Side-chain substitutions in a minibinder against an Omnitrophota RNA-binding protein

Target, an RNA-binding protein (possibly one domain of it) from unclassified Candidatus Omnitrophota: MLDGILRNLGGGKVSQAGILGAVWAKAIGEAGAKHAKPMDIREGVLIVHVDSSSWLHKLTMEKMKILAQIKNELGESQVKDIKLRIGER

Starting binder, 66 residues: MNLSKKEKKELLEYLLEELNKIFAGLQFAEYQYKEAGKVSKKEYRKAHDFLEDFVDIIQDLEDEIQ

Computed backbone of the complex, before any changes:
């Protein structure tokens, strides 16, 4: 149930969203977190919106390092990949 | 395409190097648009869109590896 909440952003999501946000900010830094926001987890894929092509480039180059850190904090069964796209924060 | 996991990882490394070149081109197009006035907004947007499309290709390959 709680895993589905993160993936679907349904009920009970406040504590899970807070955890995801904290883990994300730790992985990319507070400065990066202002420019890149985790939006959703769908089937183990963390969907992230970035606000510029500069941040898209930077995070794409660093994706494997970031993913390893996210897996370490949340567990490999919770997140298997990151998908980046430009969009609203 | 019937690439092995190892071959897919090698291709990914190559595409990430190409992404660096594409981003450098976008930075130059941005300068030409915003500072030099030598590139139209439409031309700059095409370079921007190309980078996004290229990142989509990289991410599709990453999905196949994962």
């Amino acid at each position: 149930m709680l895993d589905g909440i993160l993936r679907n952003l349904g009920g009970g999501k406040v504590s899970q969203a807070g955890i995801l946000g904290a883990v994300w900010a730790k992985a990319i830094g507070e400065a990066g977190a202002k420019h890149a926001k985790p939006m959703d987890i769908r089937e183990g894929v963390l969907i992230v919106h970035v606000d510029s092509s500069s941040w898209l480039h930077k995070l794409t180059m660093e994706k494997m390092k970031i993913l390893a850190q996210i897996k370490n904090e949340l567990g490999e069964s919770q997140v298997k990949d990151i998908k980046l796209r430009i969009g609203e924060r | 395409m019937n690439l092995s996991k190892k071959e897919k990882k090698e291709l990914l490394e190559y595409l990430l190097e190409e992404l660096n070149k594409i981003f450098a081109g976008l930075q130059f197009a941005e300068y030409q648009y915003k500072e030099a006035g030598k590139v139209s907004k439409k031309e700059y947007r095409k370079a921007h869109d190309f980078l996004e499309d290229f990142v989509d290709i990289i991410q599709d390959l990453e999905d196949e590896i994962q």

The site combines a helical stretch of the target, from S53 to L67, with strand residues between D81 and I86. Binder helix 1 lays L16, L19, N20 and F23 along the target helix, while binder helix 2 reaches both helix and strand.

All structures and changes in binding described here are computed, not measured. Each design is compared with the parent, the best design so far, and a substitution is carried forward only where stated.

1. Does L16M weaken binding? Prediction: yes, greatly. In the parent, L16 on helix 1 rests against target M61. With methionine, the binder cannot be placed reliably. Both side chains are hydrophobic, so the position may depend on the shorter, branched shape of leucine.

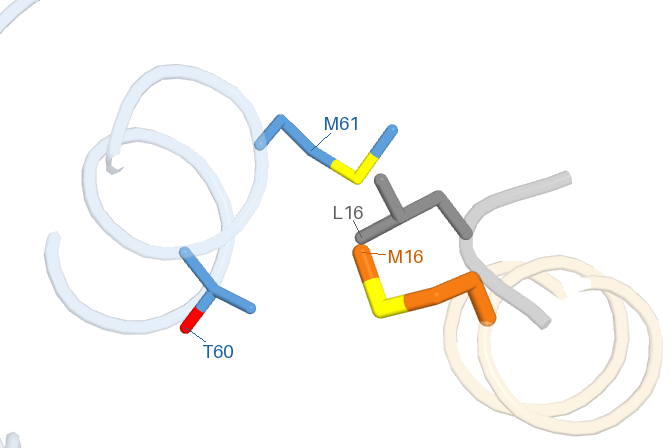
L16M beside target T60 and M61, with the old side chain in gray, the new one in orange and target residues in blue. In every panel, a dashed line is a polar contact in that particular model; the text counts only contacts that most of the models share.

2. Can you tell whether E62I damages the interface? Prediction: yes, binding likely suffers badly. E62 on binder helix 2 lies against target K63 and forms a salt bridge with it. The variant has no dependable pose. Isoleucine offers nonpolar surface but cannot pair with the lysine's charge, a plausible reason for the loss.

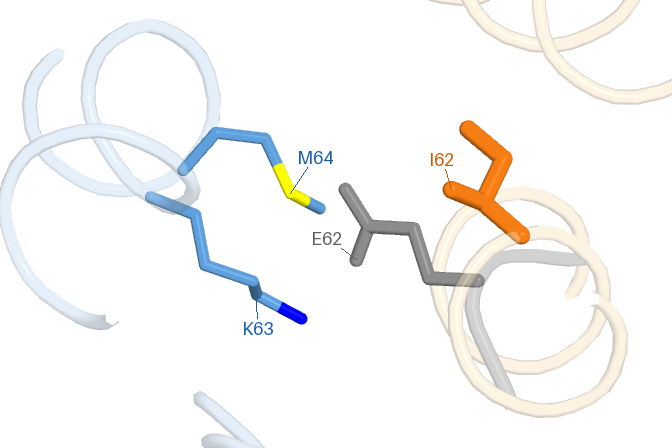
E62I laid onto the parent's pose, with target K63 and M64.

3. Is it correct to say that H48T outperforms the parent? Prediction: no, it underperforms. H48 on binder helix 2 touches target S53, whereas T48 meets target I86 and hydrogen-bonds to target R89. Binder F23 and E30 pick up contacts with target S53, but binder N20 leaves target M61, and binder Q59 loses its hydrogen bonds to target K63 and the L84 backbone. Binder R45 also nears the like-charged target R89. These costs appear to outweigh the gains.

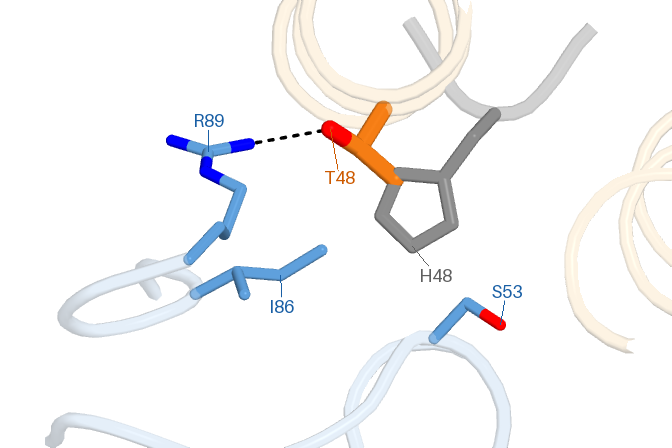
H48T with target S53, I86 and R89.

4. Which label fits Q27K: beneficial, detrimental or neutral? Prediction: beneficial. Q27 on binder helix 1 has no steady partner on the target, and K27 only grazes target S54. So faint a contact does not explain the gain. Q27K is carried forward into the parent.

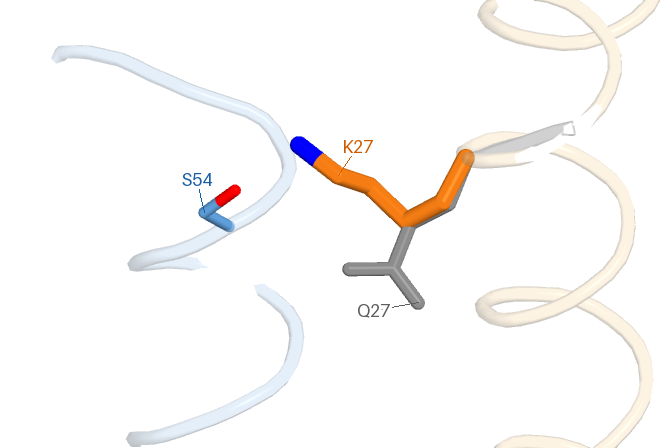
Q27K with target S54.

5. Does D49N weaken binding? Prediction: no, it strengthens it. Neither side chain at this position on binder helix 2 keeps in contact with the target. The substitution removes a negative charge while preserving size, but the contacts do not show why that helps. The parent now carries Q27K and D49N.

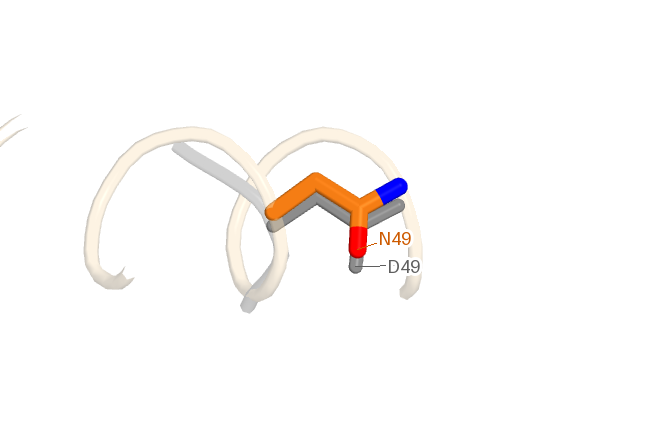
D49N, with no target residue close enough to be drawn.

6. Would you say that E52G damages the interface? Prediction: yes, binding likely suffers severely. E52 on binder helix 2 leans on target I86, while G52 only brushes target L56. Binder H48 moves from target S53 to I86, binder V55 gains target T60, and binder N20 loses target M61. Glycine leaves no side chain to cover the strand, and its flexible backbone may also loosen the helix.

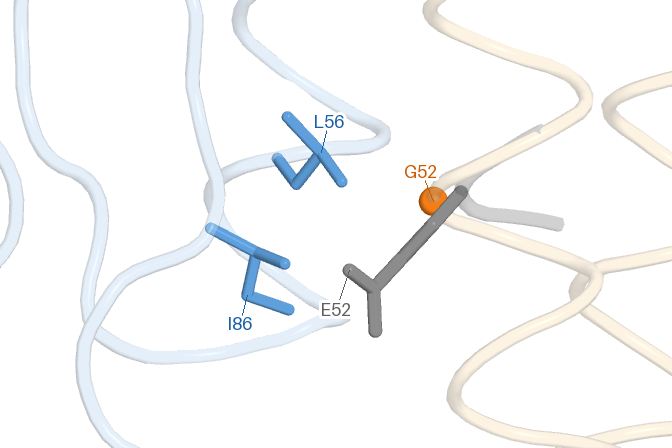
E52G with target L56 and I86.

7. Is it correct that E62K binds better than the parent? Prediction: no, it falls far short. In this parent, binder E62 touches target K63 and M64 and keeps its salt bridge to that lysine. No trustworthy placement emerges for the variant, which would set a positive charge beside another. Together with E62I, this suggests that the acidic group matters here.

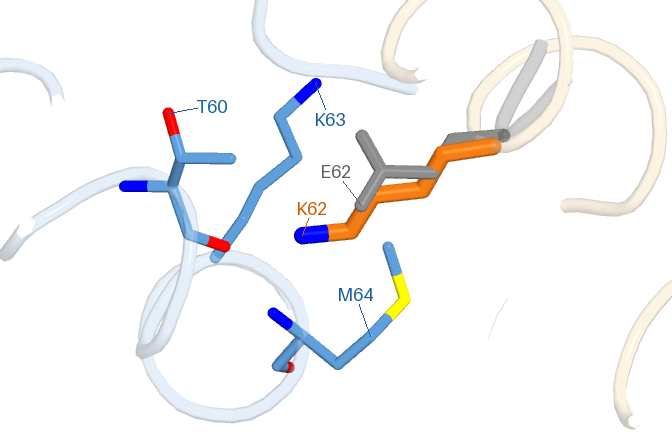
E62K laid onto the parent's pose, with target T60, K63 and M64.

8. Is L19D beneficial, detrimental or neutral? Prediction: strongly detrimental. L19 on binder helix 1 nestles against target H57 and T60, and with aspartate the binding arrangement becomes uncertain. A short, charged side chain probably fills this space poorly and is costly to withdraw from water.

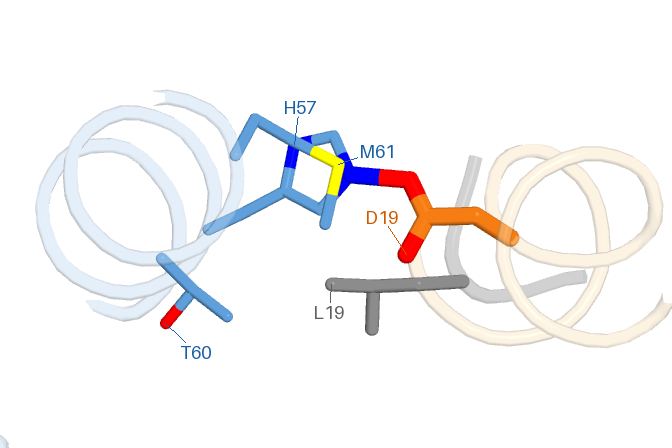
L19D with target H57, T60 and M61.

9. Does F23L weaken binding? Prediction: yes, by a wide margin. F23 on binder helix 1 covers target S54 and H57. The leucine variant finds no convincing pose. Hydrophobic character alone seems insufficient, and the flat ring may fit this surface in a way that a branched chain cannot.

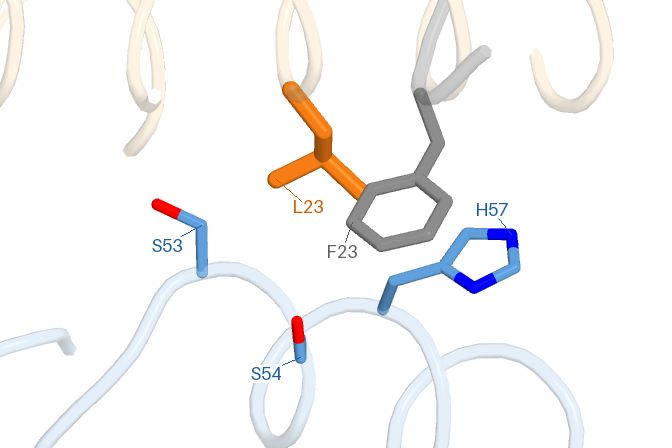
F23L with target S53, S54 and H57.

10. Can you tell whether F23I harms the interface? Prediction: yes, binding likely suffers heavily. The binder again gives up the ring that lies on target S54 and H57, and again its placement is unclear. Isoleucine branches closer to the backbone than leucine yet is no remedy, which supports a preference for the shape of phenylalanine.

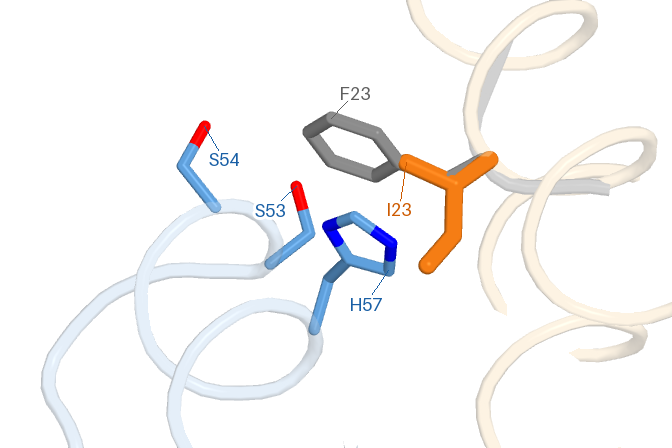
F23I laid onto the parent's pose, with target S53, S54 and H57.

11. Is it fair to say that L19H outperforms the parent? Prediction: no, it underperforms by far. Binder H19 keeps the leucine's contacts with target H57 and T60 and adds target M61. Touching more residues is no guarantee of a better fit. As with L19D, the likely problem is a polar group in a place suited to a nonpolar one.

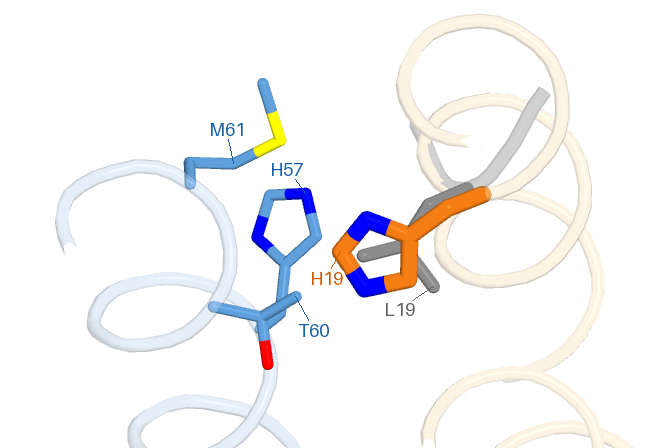
L19H with target H57, T60 and M61.

12. Which label fits D63A: beneficial, detrimental or neutral? Prediction: beneficial. In this parent, D63 on binder helix 2 sits near target D81, which is also negative, and A63 makes only glancing contact there. Relief from that repulsion probably accounts for the gain, even though binder D60 loses its salt bridge with target K83. D63A joins Q27K and D49N in the parent.

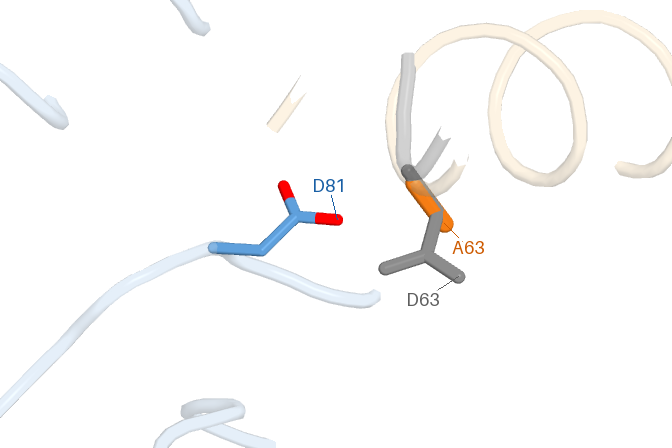
D63A with target D81.

13. Does N20F weaken binding? Prediction: yes, sharply. N20 on binder helix 1 hydrogen-bonds to target H57 and touches target M61. With phenylalanine, the complex has no well-defined arrangement. The ring cannot replace that hydrogen bond and may be too bulky for the space.

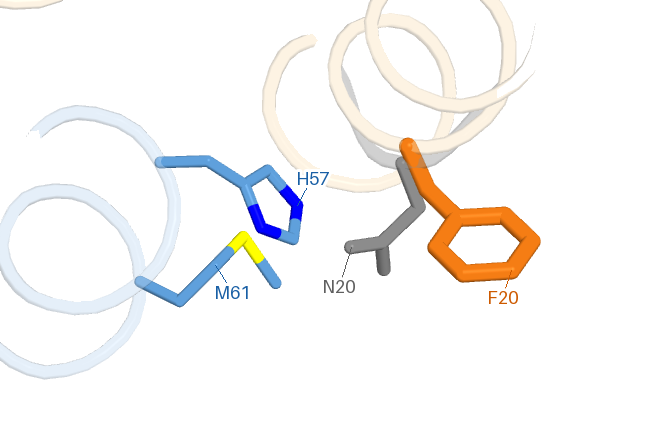
N20F with target H57 and M61.

14. Would you say that Q59M damages the interface? Prediction: yes, binding likely suffers greatly. Q59 on binder helix 2 links both parts of the site, hydrogen-bonding to target K63 and the backbone of target L84 while lying against target K83 and L84. The variant cannot be positioned with confidence. Methionine has similar reach but no amide, which points to the hydrogen bonds as the important feature.

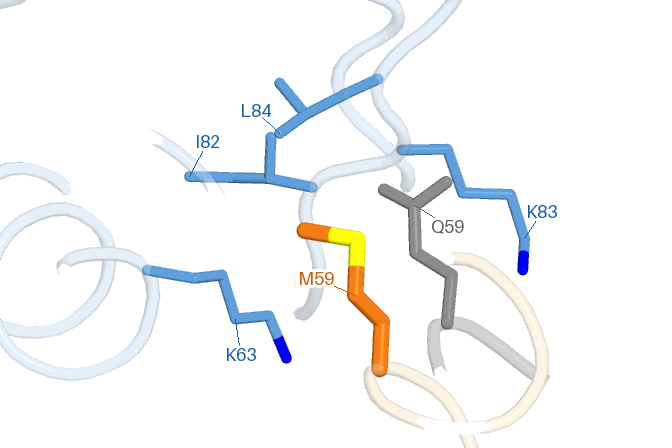
Q59M with target K63, I82, K83 and L84.

15. Is it correct that F23S binds better than the parent? Prediction: no, it binds less well. Binder S23 loses the ring's contact with target S54 but still touches target H57 and now hydrogen-bonds to it. Binder H48 also gains a hydrogen bond to target S53. These bonds may partly offset the missing ring, making the loss smaller than with leucine or isoleucine.

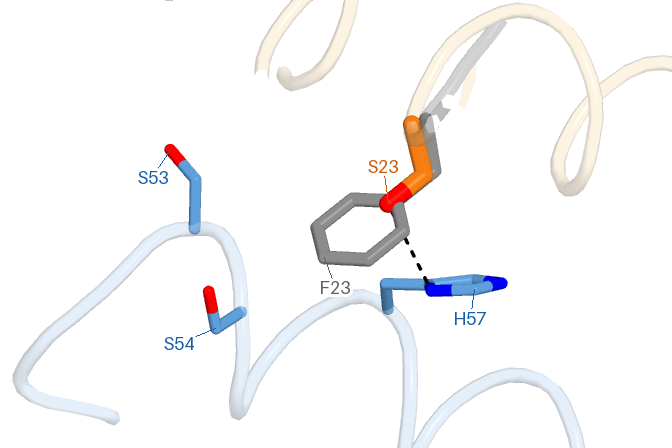
F23S with target S53, S54 and H57.

16. Is Q59F beneficial, detrimental or neutral? Prediction: highly detrimental. Binder F59 rests on target K63 and M64, without the glutamine's hydrogen bonds or strand contacts, and the pose shifts. Binder F23 gains target L56 and T60, and binder L26 reaches target S53, but binder L19 leaves target H57 and T60, and binder N20 leaves target M61. As with Q59M, nonpolar bulk seems unable to stand in for the amide.

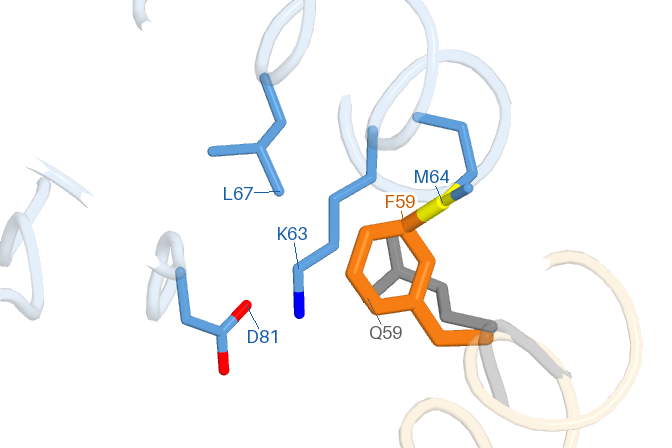
Q59F with target K63, M64, L67 and D81, the parent laid onto the new pose.

17. Does V55Q weaken binding? Prediction: yes, severely. V55 on binder helix 2 makes a hydrophobic contact with target L56. The variant adopts a different pose, in which Q55 meets target R85 and I86 and hydrogen-bonds to the latter's backbone. The longer, polar side chain probably does not fit the valine's place, and the new bond does not appear to compensate.

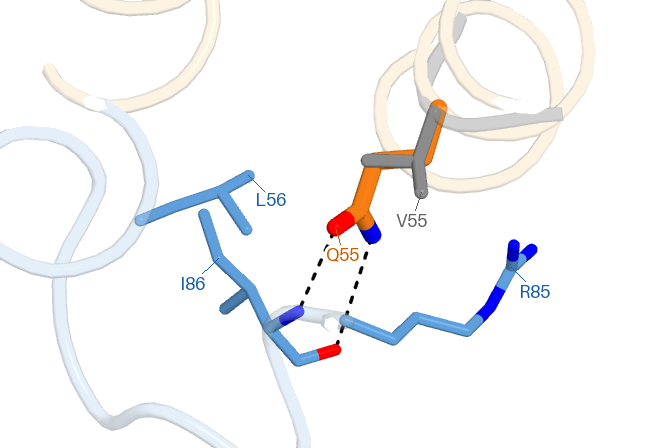
V55Q with target L56, R85 and I86, the parent laid onto the new pose.

The best design carries Q27K, D49N and D63A. It is predicted to bind far better than the starting binder, and its interface is modelled with confidence.

Its sequence: MNLSKKEKKELLEYLLEELNKIFAGLKFAEYQYKEAGKVSKKEYRKAHNFLEDFVDIIQDLEAEIQ

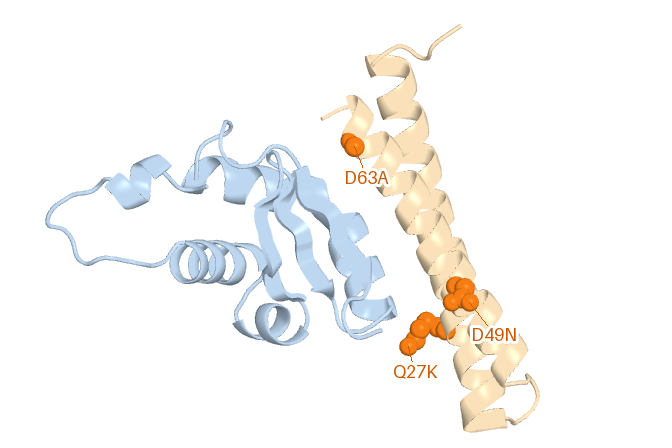
The whole final complex, with the target in pale blue, the binder in pale orange and the side chains that differ from the start as orange spheres.

On binder helix 1, the predictions favor closely fitted side chains along the target helix: leucine at 16 against target M61, leucine at 19 against target H57 and T60, asparagine at 20 to hydrogen-bond with target H57, and phenylalanine at 23 over target S54 and H57. Even the conservative substitutions tried at 16 and 23 fare poorly, as do polar groups at 19 and a bulky ring at 20.

On binder helix 2, they favor glutamine at 59 to bridge target K63 and the L84 backbone, glutamate at 62 to pair with target K63, and a small nonpolar side chain at 55 against target L56. Binder H48 on target S53 and binder E52 on target I86 are also worth keeping. At the margins of the binder, they favor alanine over an acid at 63, near target D81, along with lysine at 27 and asparagine at 49, whose benefits remain unexplained. They argue against glycine at 52, a long polar side chain at 55, and giving up the polar groups at 59 or 62 for hydrophobic bulk.